# Ranking antibody Fv variants against cytidine deaminase

The target is a bacterial cytidine deaminase: MAGTTPAAGLLAAAKALLPLAAARYSNFPVGAVIEDDSGGVHPGVNVESVSYGLTVCAERSALFGALARGARAFRRLAVVAERLKPVLPCGACRQVLLEYAPDLVIVVEGADGRPEEIALRDLLPRPFTRLQPAP

The starting Fv, numbered sequentially along each chain, is: VH: QVQLVQSGAEVKKPGSSVKVSCKASGGSFSAYLVNWVRQAPGQGLEWMGGILPFFDMTNYAQKFQGRVTITADKSTSTAYMELSSLRSEDTAVYYCARLPVVPDEENISNAVWGQGTTVTVSS VL: QSVLTQPPSASGTPGQRVTISCSGSSSNDDLVGLNWYQQLPGTAPKLLIYDNNKRPSGVPDRFSGSKSGTSASLAISGLQSEDEADYYCAARRKGSIAVVFGGGIKLTVL

The two are predicted to dock like this:
């Protein structure tokens, strides 16, 4: 038995989570799964607040749950939206993902429905890494 | 081609349990919801619960909460439904099915039903 | 909780267009993704219509679905004797994987 889930399998798992999204304000359900280095796969869905700055995206939801379960190294994250192909992580999610999983590969559904893989570093090539005081 | 093949018919006494299997072949298993639906003689379809095997994530209809247990074995691509404390009104055909959760043109080809398993509960 | 209601039976003659109905409850609109299933006698149900009005590959175009408000319909044109079956509407509860079936409607072809 292979220890690696195919990219299409990660997308299918993320898609199966869409009914559970808490997207009451935008009506834009998003599902995500993050794969750790042992092959464990952790779910996430977007959780919205009327104060949109408090909203947690599906990607961060998946990462936070995985961290709480003790996972610390990650290989891939698949993200899907009910009404948009492809959907990419927003800038805030790209930043947080990079801080915890700099070598992460993002898996999305292309416009034709086929899996596409994109290195996270290609989505945020100059991330904010730390504050440095002016000399 | 995805197929769902269920275990054979069973005759049970009141108060006992039954465990029905549902083996998937010809496609992915773990990432697709498996639903259990029953149909008593002359009656309609009744959803009992479902499992997403990838996360071992279950949901049960309130009517069956506490009596039904749905599990999956990813290594054999098999889902199971166990119904305990059987009564005569549990006599039914039990189906496993992949019902579309968020249907699209790509995933609809995986919307299949097992052949059904007849469970008869009698003295 | 919302339910789906269908009349218990309908009938038609070969060649006729028949319409069978499915109504959601007025309690609230918490059901999404209406599907239709055909169940021939002695067989498992078969998906006929998904997402209100879409046909899977292999389902003849004489079957069509529509939905307006809380009411949904399955239309069968050019009715044939093999269309004699039970027909179920079904939907999913919003925020859940739970499925709700209508009570089913027995279509008799006279």
């Amino acid at each position: 038995m292979a220890g690696t889930t195919p990219a299409a399998g990660l997308l299918a798992a993320a898609k199966a989570l869409l009914p559970l999204a808490a997207a009451r304000y935008s009506n834009f359900p998003v599902g995500a799964v993050i794969e750790d280095d042992s092959g464990g796969v952790h779910p996430g869905v977007n959780v919205e607040s009327v104060s949109y700055g408090l909203t947690v995206c599906a990607e961060r939801s998946a990462l936070f749950g995985a961290l709480a379960r003790g996972a610390r190294a990650f290989r891939r994250l698949a993200v899907v939206a009910e009404r948009l192909k492809p959907v990419l992580p927003c800038g805030a999610c790209r930043q947080v993902l990079l801080e915890y999983a700099p070598d992460l590969v993002i898996v999305v559904e292309g416009a034709d429905g086929r899996p596409e893989e994109i290195a996270l570093r290609d989505l945020l090539p100059r991330p904010f890494t730390r504050l440095q005081p002016a000399p | 081609q995805v197929q769902l093949v269920q275990s054979g018919a069973e005759v049970k006494k009141p108060g006992s349990s039954v465990k029905v299997s549902c083996k998937a072949s010809g496609g992915s298993f773990s990432a697709y919801l498996v639903n259990w639906v029953r149909q008593a003689p002359g009656q309609g379809l009744e959803w009992m619960g479902g499992i997403l095997p990838f996360f071992d994530m279950t949901n049960y209809a309130q009517k069956f909460q506490g009596r039904v247990t749905i599990t999956a074995d990813k290594s054999t691509s098999t889902a199971y439904m166990e119904l305990s404390s059987l009564r005569s009104e549990d006599t039914a055909v039990y189906y496993c099915a992949r019902l579309p959760v968020v249907p699209d043109e790509e995933n609809i080809s995986n919307a299949v039903w097992g052949q059904g398993t007849t469970v008869t509960v009698s003295s | 909780q919302s339910v789906l209601t269908q009349p218990p039976s309908a009938s038609g003659t070969p060649g006729q267009r028949v319409t069978i109905s499915c109504s959601g409850s007025s309690s609230n609109d918490d059901l999404v993704g209406l599907n239709w299933y055909q169940q021939l006698p002695g067989t498992a149900p078969k998906l006929l219509i998904y997402d209100n009005n879409k046909r899977p590959s292999g389902v003849p175009d004489r079957f069509s679905g529509s939905k307006s408000g809380t009411s949904a319909s399955l239309a069968i044109s050019g009715l044939q004797s093999e269309d004699e079956a039970d027909y179920y509407c079904a939907a999913r509860r919003k925020g859940s994987i739970a499925v709700v079936f209508g009570g089913g409607i027995k279509l008799t072809v006279l």

All structures and binding effects here are computed predictions, not measurements.

## Trial 1: VL I97Y

Is VL I97Y a neutral change as far as binding goes? No, it is predicted to be highly beneficial. The isoleucine in CDR-L3 has no lasting contact with the target. Tyrosine packs against target P19 and L20 and hydrogen-bonds to the backbone of A16, while VH M57 gains contact with target P43. A ring tipped with a hydroxyl seems to suit this helix, covering nonpolar side chains while reaching a polar backbone group. This variant becomes the parent.

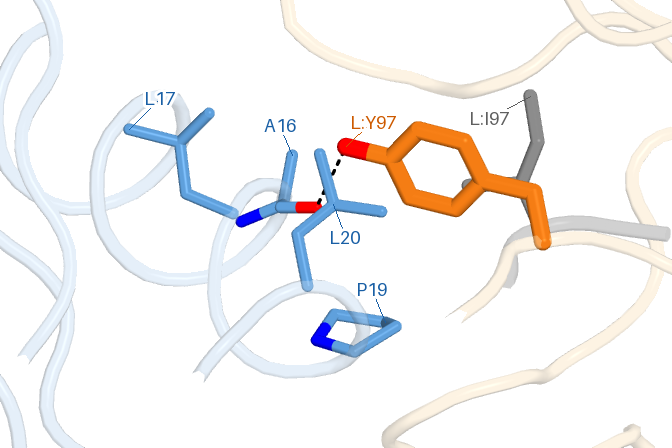
VL I97Y is shown with target A16, L17, P19 and L20, with the old side chain gray, the new one orange and target residues blue. The close-ups each come from a single predicted structure, whose polar contacts are dashed; a bond that most other predictions lack is treated as absent in the text.

## Trial 2: VH V102W with VL R92M, S96L and Y97F

Is the variant with VH V102W and VL R92M, S96L and Y97F a weaker or stronger partner for the target? Far weaker, the prediction suggests. In the parent, VH V102 rests on target L18 and P19, and all three VL residues lie at or near P19. The variant cannot be placed reliably, so its contacts are unknown. Added bulk or the missing tyrosine hydroxyl could be responsible, but no substitution can be singled out.

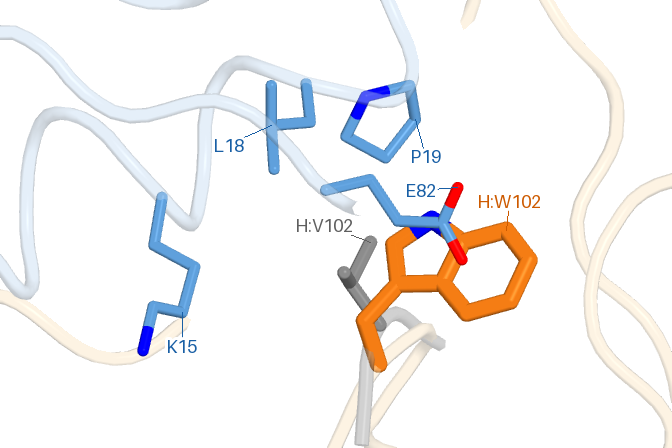
VH V102W is shown with target K15, L18, P19 and E82.

## Trial 3: VH L52V

Could VH L52V give the binder a tighter hold on the target? No, a looser hold is predicted. Both side chains sit against target A16 from CDR-H2, so the contacts do not explain the drop. The shorter valine may fill the space over this small alanine less snugly.

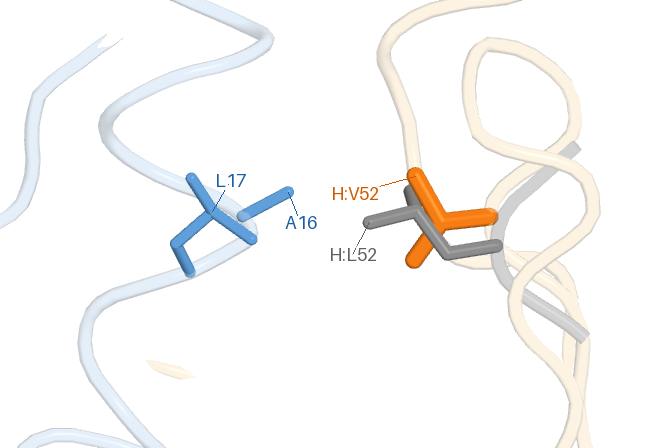
VH L52V is shown with target A16 and L17.

## Trial 4: VL S96T

Does VL S96T sacrifice binding strength? No, predicted strength is preserved. Serine and threonine both merely graze target P19 and L20, so the extra methyl group apparently fits without adding much. The parent keeps serine.

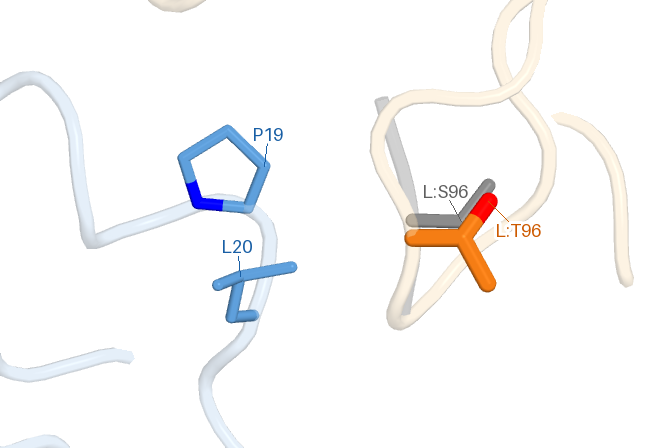
VL S96T is shown with target P19 and L20.

## Trial 5: VL Y97N

Is VL Y97N neutral for binding? No, it is computed to be severely detrimental. Asparagine only brushes target A16, P19 and L20, giving up tyrosine's packing and backbone hydrogen bond. Polarity alone seems insufficient without the ring's reach and surface.

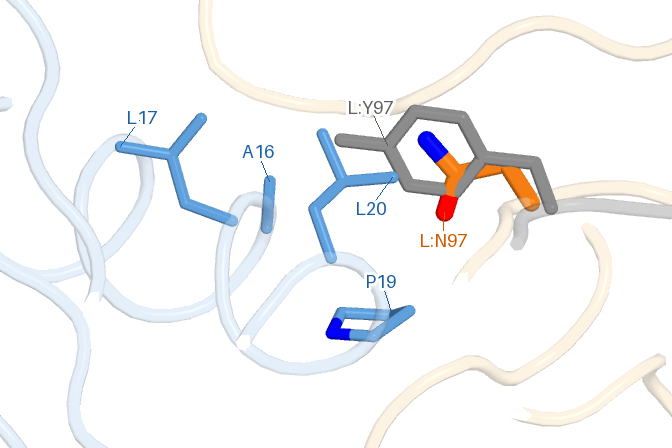
VL Y97N is shown with target A16, L17, P19 and L20.

## Trial 6: VH L52E

Is the VH L52E variant a weaker or stronger partner? Weaker, as modelled. Glutamate meets target A16 as leucine does, but VH A31 loses target A12 and A13, and VH V102 loses target P19. A charge on this nonpolar patch probably unsettles the surrounding fit.

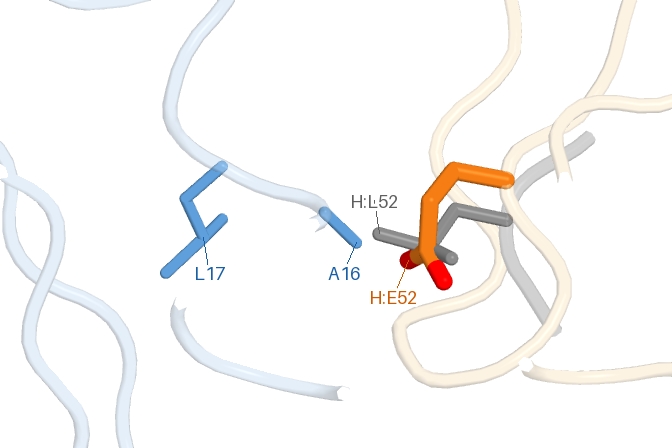
VH L52E is shown with target A16 and L17.

## Trial 7: VH S30N, D104E and N110L with VL Y97I

Could VH S30N, D104E and N110L with VL Y97I tighten the hold? No, the expected hold is looser. VH positions 30 and 110 make no stable contact before or after. VH E104 keeps the salt bridge to target K15 and adds one to K85, though it remains near the like-charged E109. VH Y32 and P103 gain target A12 and E82 respectively, while VH V102 loses P19.

VL I97 only skims target L20, without tyrosine's packing or hydrogen bond. Given trial 1, that reversal plausibly outweighs any gains.

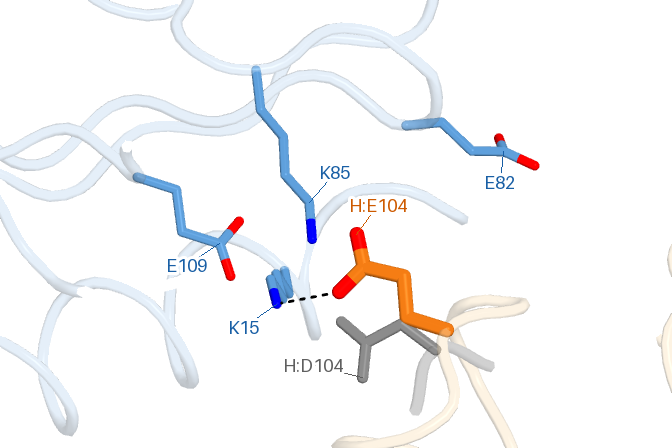
VH D104E is shown with target K15, E82, K85 and E109.

## Trial 8: VL S96F

Does VL S96F sacrifice binding strength? Yes, a great deal of predicted strength is lost. Serine lightly touches target P19 and L20, whereas the phenylalanine variant has no dependable bound arrangement. There may be too little room for a large side chain, which would fit both the tolerated threonine and the poor showing of the leucine-containing variant in trial 2.

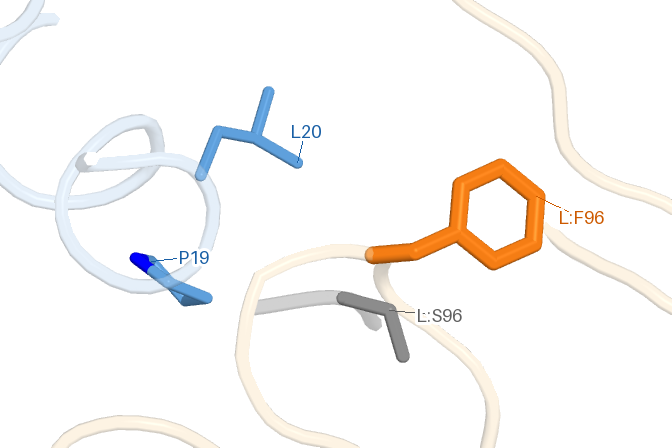
VL S96F is shown with target P19 and L20.

## Trial 9: VH S30M, F54W, D104H and E106Y

Are VH S30M, F54W, D104H and E106Y together neutral for binding? Yes, about neutral in the prediction. VH position 30 still has no lasting contact. VH W54 keeps phenylalanine's contacts with target A13 and V41 and adds T5 and G9. VH H104 trades the salt bridge with target K15, and the like charge near E109, for packing on K15 and E82 and hydrogen bonds to the A81 and E82 backbone. VH Y106 settles against target K15, which glutamate only grazes.

Elsewhere, VH P103 meets target E82, VL D51 forms a salt bridge with target R83, and VH A31 loses target A13. Gains and losses may cancel, and the parent stays.

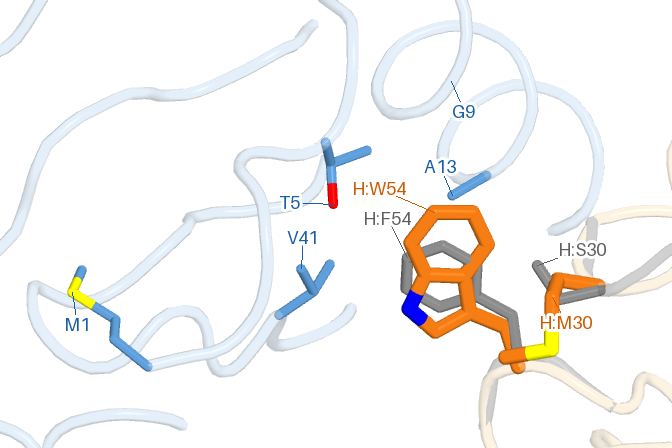
VH F54W and S30M are shown with target M1, T5, G9, A13 and V41.

## Trial 10: VH E106H

Is the VH E106H variant a weaker or stronger partner? Apparently neither, as computed. This CDR-H3 residue exchanges a faint contact with target K15 for a faint one with D112, and VH A31 loses target A13. The position seems peripheral, and the substitution is not kept.

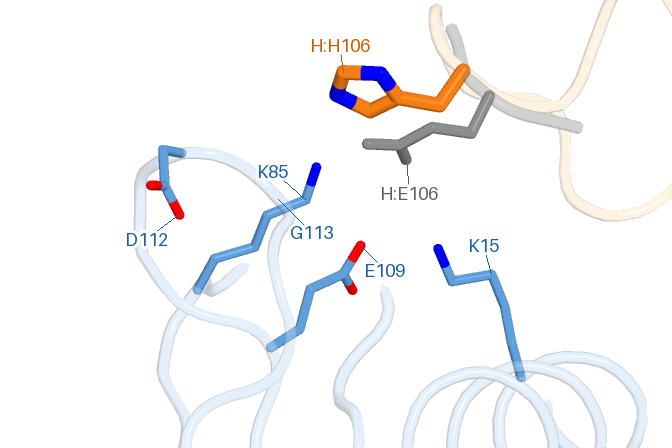
VH E106H is shown with target K15, K85, E109, D112 and G113.

## Trial 11: VH V101W

Could VH V101W give a tighter hold? Yes, a tighter hold is predicted. Valine in CDR-H3 scarcely reaches target P19, but tryptophan lies against A16 and P19 and hydrogen-bonds to the K15 backbone. VH V102 shifts from target P19 to K15, and VH A31 loses target A13. As with VL Y97, a ring bearing a hydrogen-bond donor seems to match this helix. This variant becomes the parent.

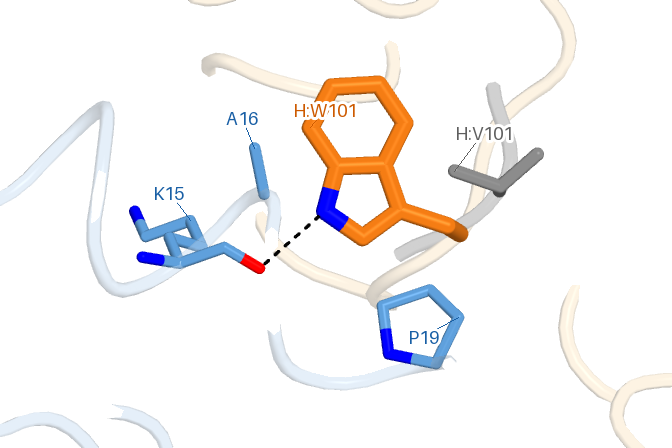
VH V101W is shown with target K15, A16 and P19.

## Trial 12: VL S96T

Does VL S96T sacrifice strength in this parent? No, modelled strength is preserved. Both residues form a backbone-to-backbone hydrogen bond with target P19. That bond uses no side-chain atoms, which may be why the swap matters little. The parent is unchanged.

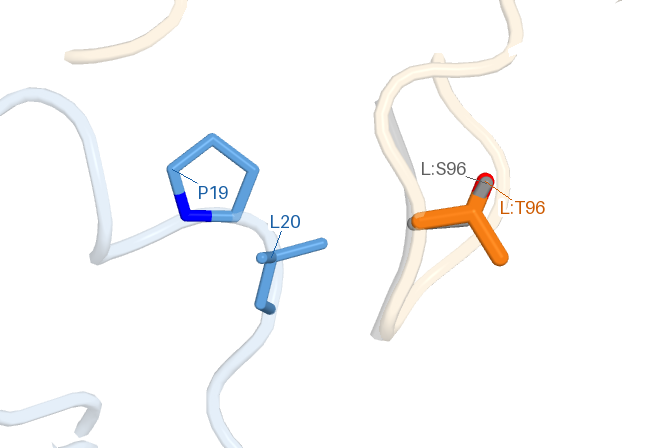
VL S96T is shown with target P19 and L20.

## Trial 13: VL D51E

Is VL D51E a neutral change? Yes, predicted binding is about the same. Aspartate in CDR-L2 forms a salt bridge with target R83, while the longer glutamate instead sits near the like-charged E82. VH D104 gains packing against target K15. Either this compensates or the bridge is worth little, and the parent keeps aspartate.

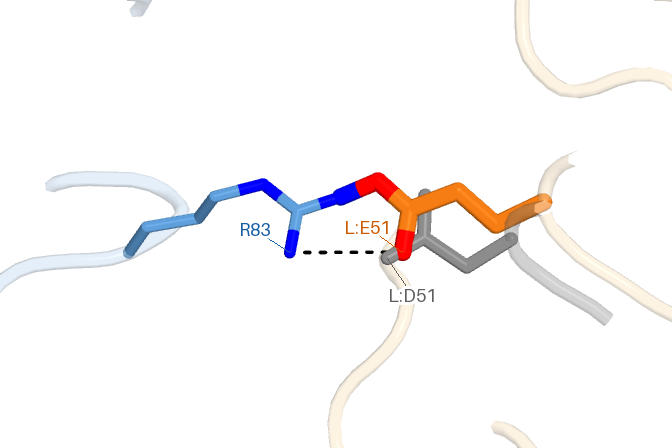
VL D51E is shown with target R83.

## Trial 14: VL R92W

Is the VL R92W variant a weaker or stronger partner? Weaker, by prediction. Arginine in CDR-L3 leans on target P19 and hydrogen-bonds to its backbone, whereas tryptophan makes no persistent contact. The rigid ring probably cannot follow the path of the flexible arginine.

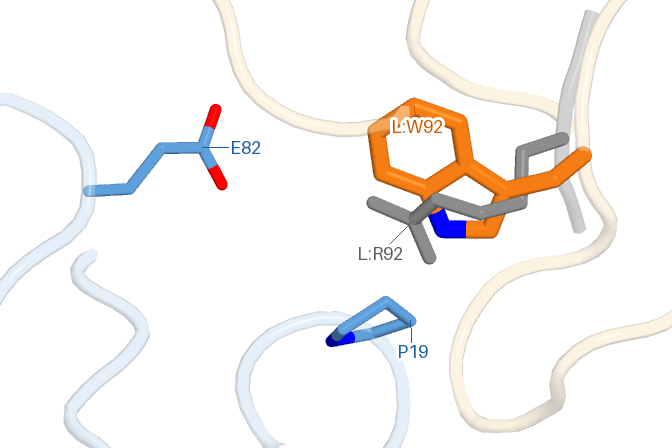
VL R92W is shown with target P19 and E82.

## Trial 15: VH F54L, W101Y and D104E with VL Y97V

Could VH F54L, W101Y and D104E with VL Y97V tighten the hold? No, the computed hold is looser. VH L54 hardly reaches target A13 and V41, where phenylalanine packs. VH Y101 keeps target A16 and P19 but loses the K15 backbone bond. VL V97 retains only target P19, losing L20 and the A16 bond. VH E104 adds a salt bridge to target K85, and VH A31 regains target A13. The lost packing and hydrogen bonds likely dominate, though their shares cannot be separated.

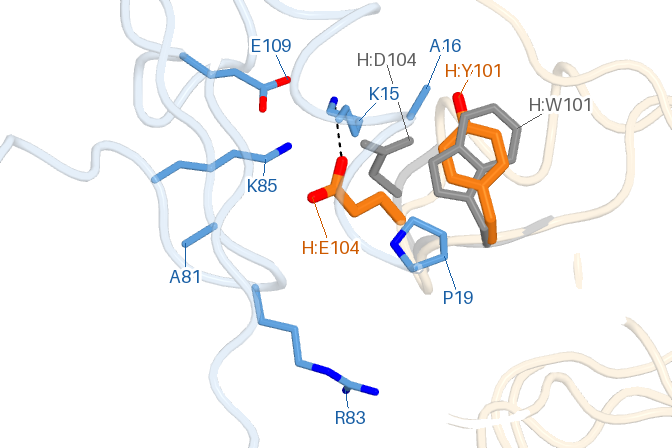
VH D104E and W101Y are shown with target K15, A16, P19, A81, R83, K85 and E109.

## Trial 16: VH A31T, W101V and N107F with VL S96T

Do VH A31T, W101V and N107F with VL S96T sacrifice binding strength? No, predicted strength improves. In CDR-H1, VH T31 covers target A13 as well as alanine's partner A12. VH V101 keeps target P19 but gives up A16 and the K15 backbone bond, while VH F107 packs against K15 and A16, where asparagine has no stable contact. VH V102 returns from target K15 to P19, VH D104 gains packing on K15, and VL T96 keeps the backbone bond to P19.

The phenylalanine may take over the surface that tryptophan vacates, but no single substitution can be credited. This variant becomes the parent.

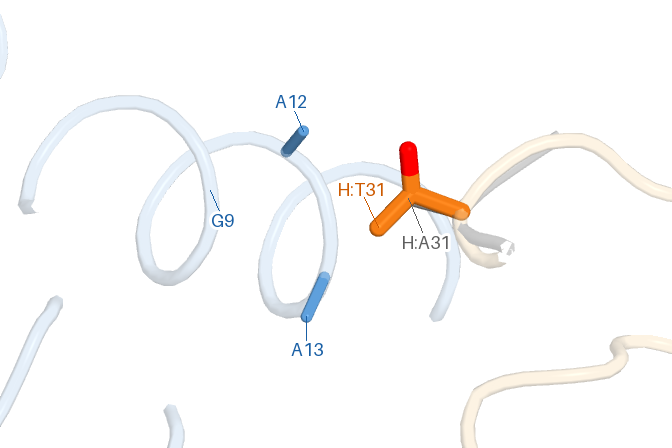
VH A31T is shown with target G9, A12 and A13.

## What this target wants from a binder

The best design comes from trial 16 and is predicted to bind far better than the start. It carries VH A31T and N107F with VL S96T and I97Y: VH: QVQLVQSGAEVKKPGSSVKVSCKASGGSFSTYLVNWVRQAPGQGLEWMGGILPFFDMTNYAQKFQGRVTITADKSTSTAYMELSSLRSEDTAVYYCARLPVVPDEEFISNAVWGQGTTVTVSS VL: QSVLTQPPSASGTPGQRVTISCSGSSSNDDLVGLNWYQQLPGTAPKLLIYDNNKRPSGVPDRFSGSKSGTSASLAISGLQSEDEADYYCAARRKGTYAVVFGGGIKLTVL

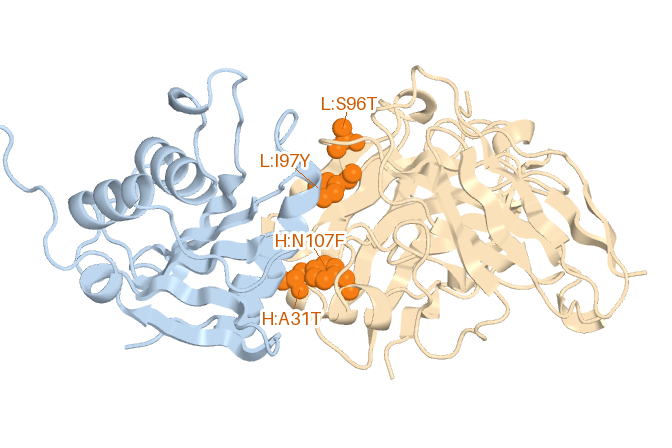
The final complex is shown with the target pale blue, the binder pale orange and side chains that differ from the start as orange spheres.

The predictions favor covering the target's helical surface from A12 to L20 with nonpolar packing and hydrogen bonds to its backbone. The clearest preference is tyrosine at VL 97. Around target P19, they also favor arginine over tryptophan at VL 92 and a small serine or threonine at VL 96.

On VH, they favor leucine at 52 and an aromatic CDR-H3 residue against target K15 and A16, either W101 or, tested only in combination, F107. VH T31, F54, F55, M57 and V102 complete the modelled packing, and VH D104 pairs with target K15, though none is tested alone.

The predictions argue against bulk at VL 96, smaller nonaromatic residues at VL 97, and a shorter or acidic side chain at VH 52. Extra salt bridges near target R83 and K85 bring no evident predicted gain.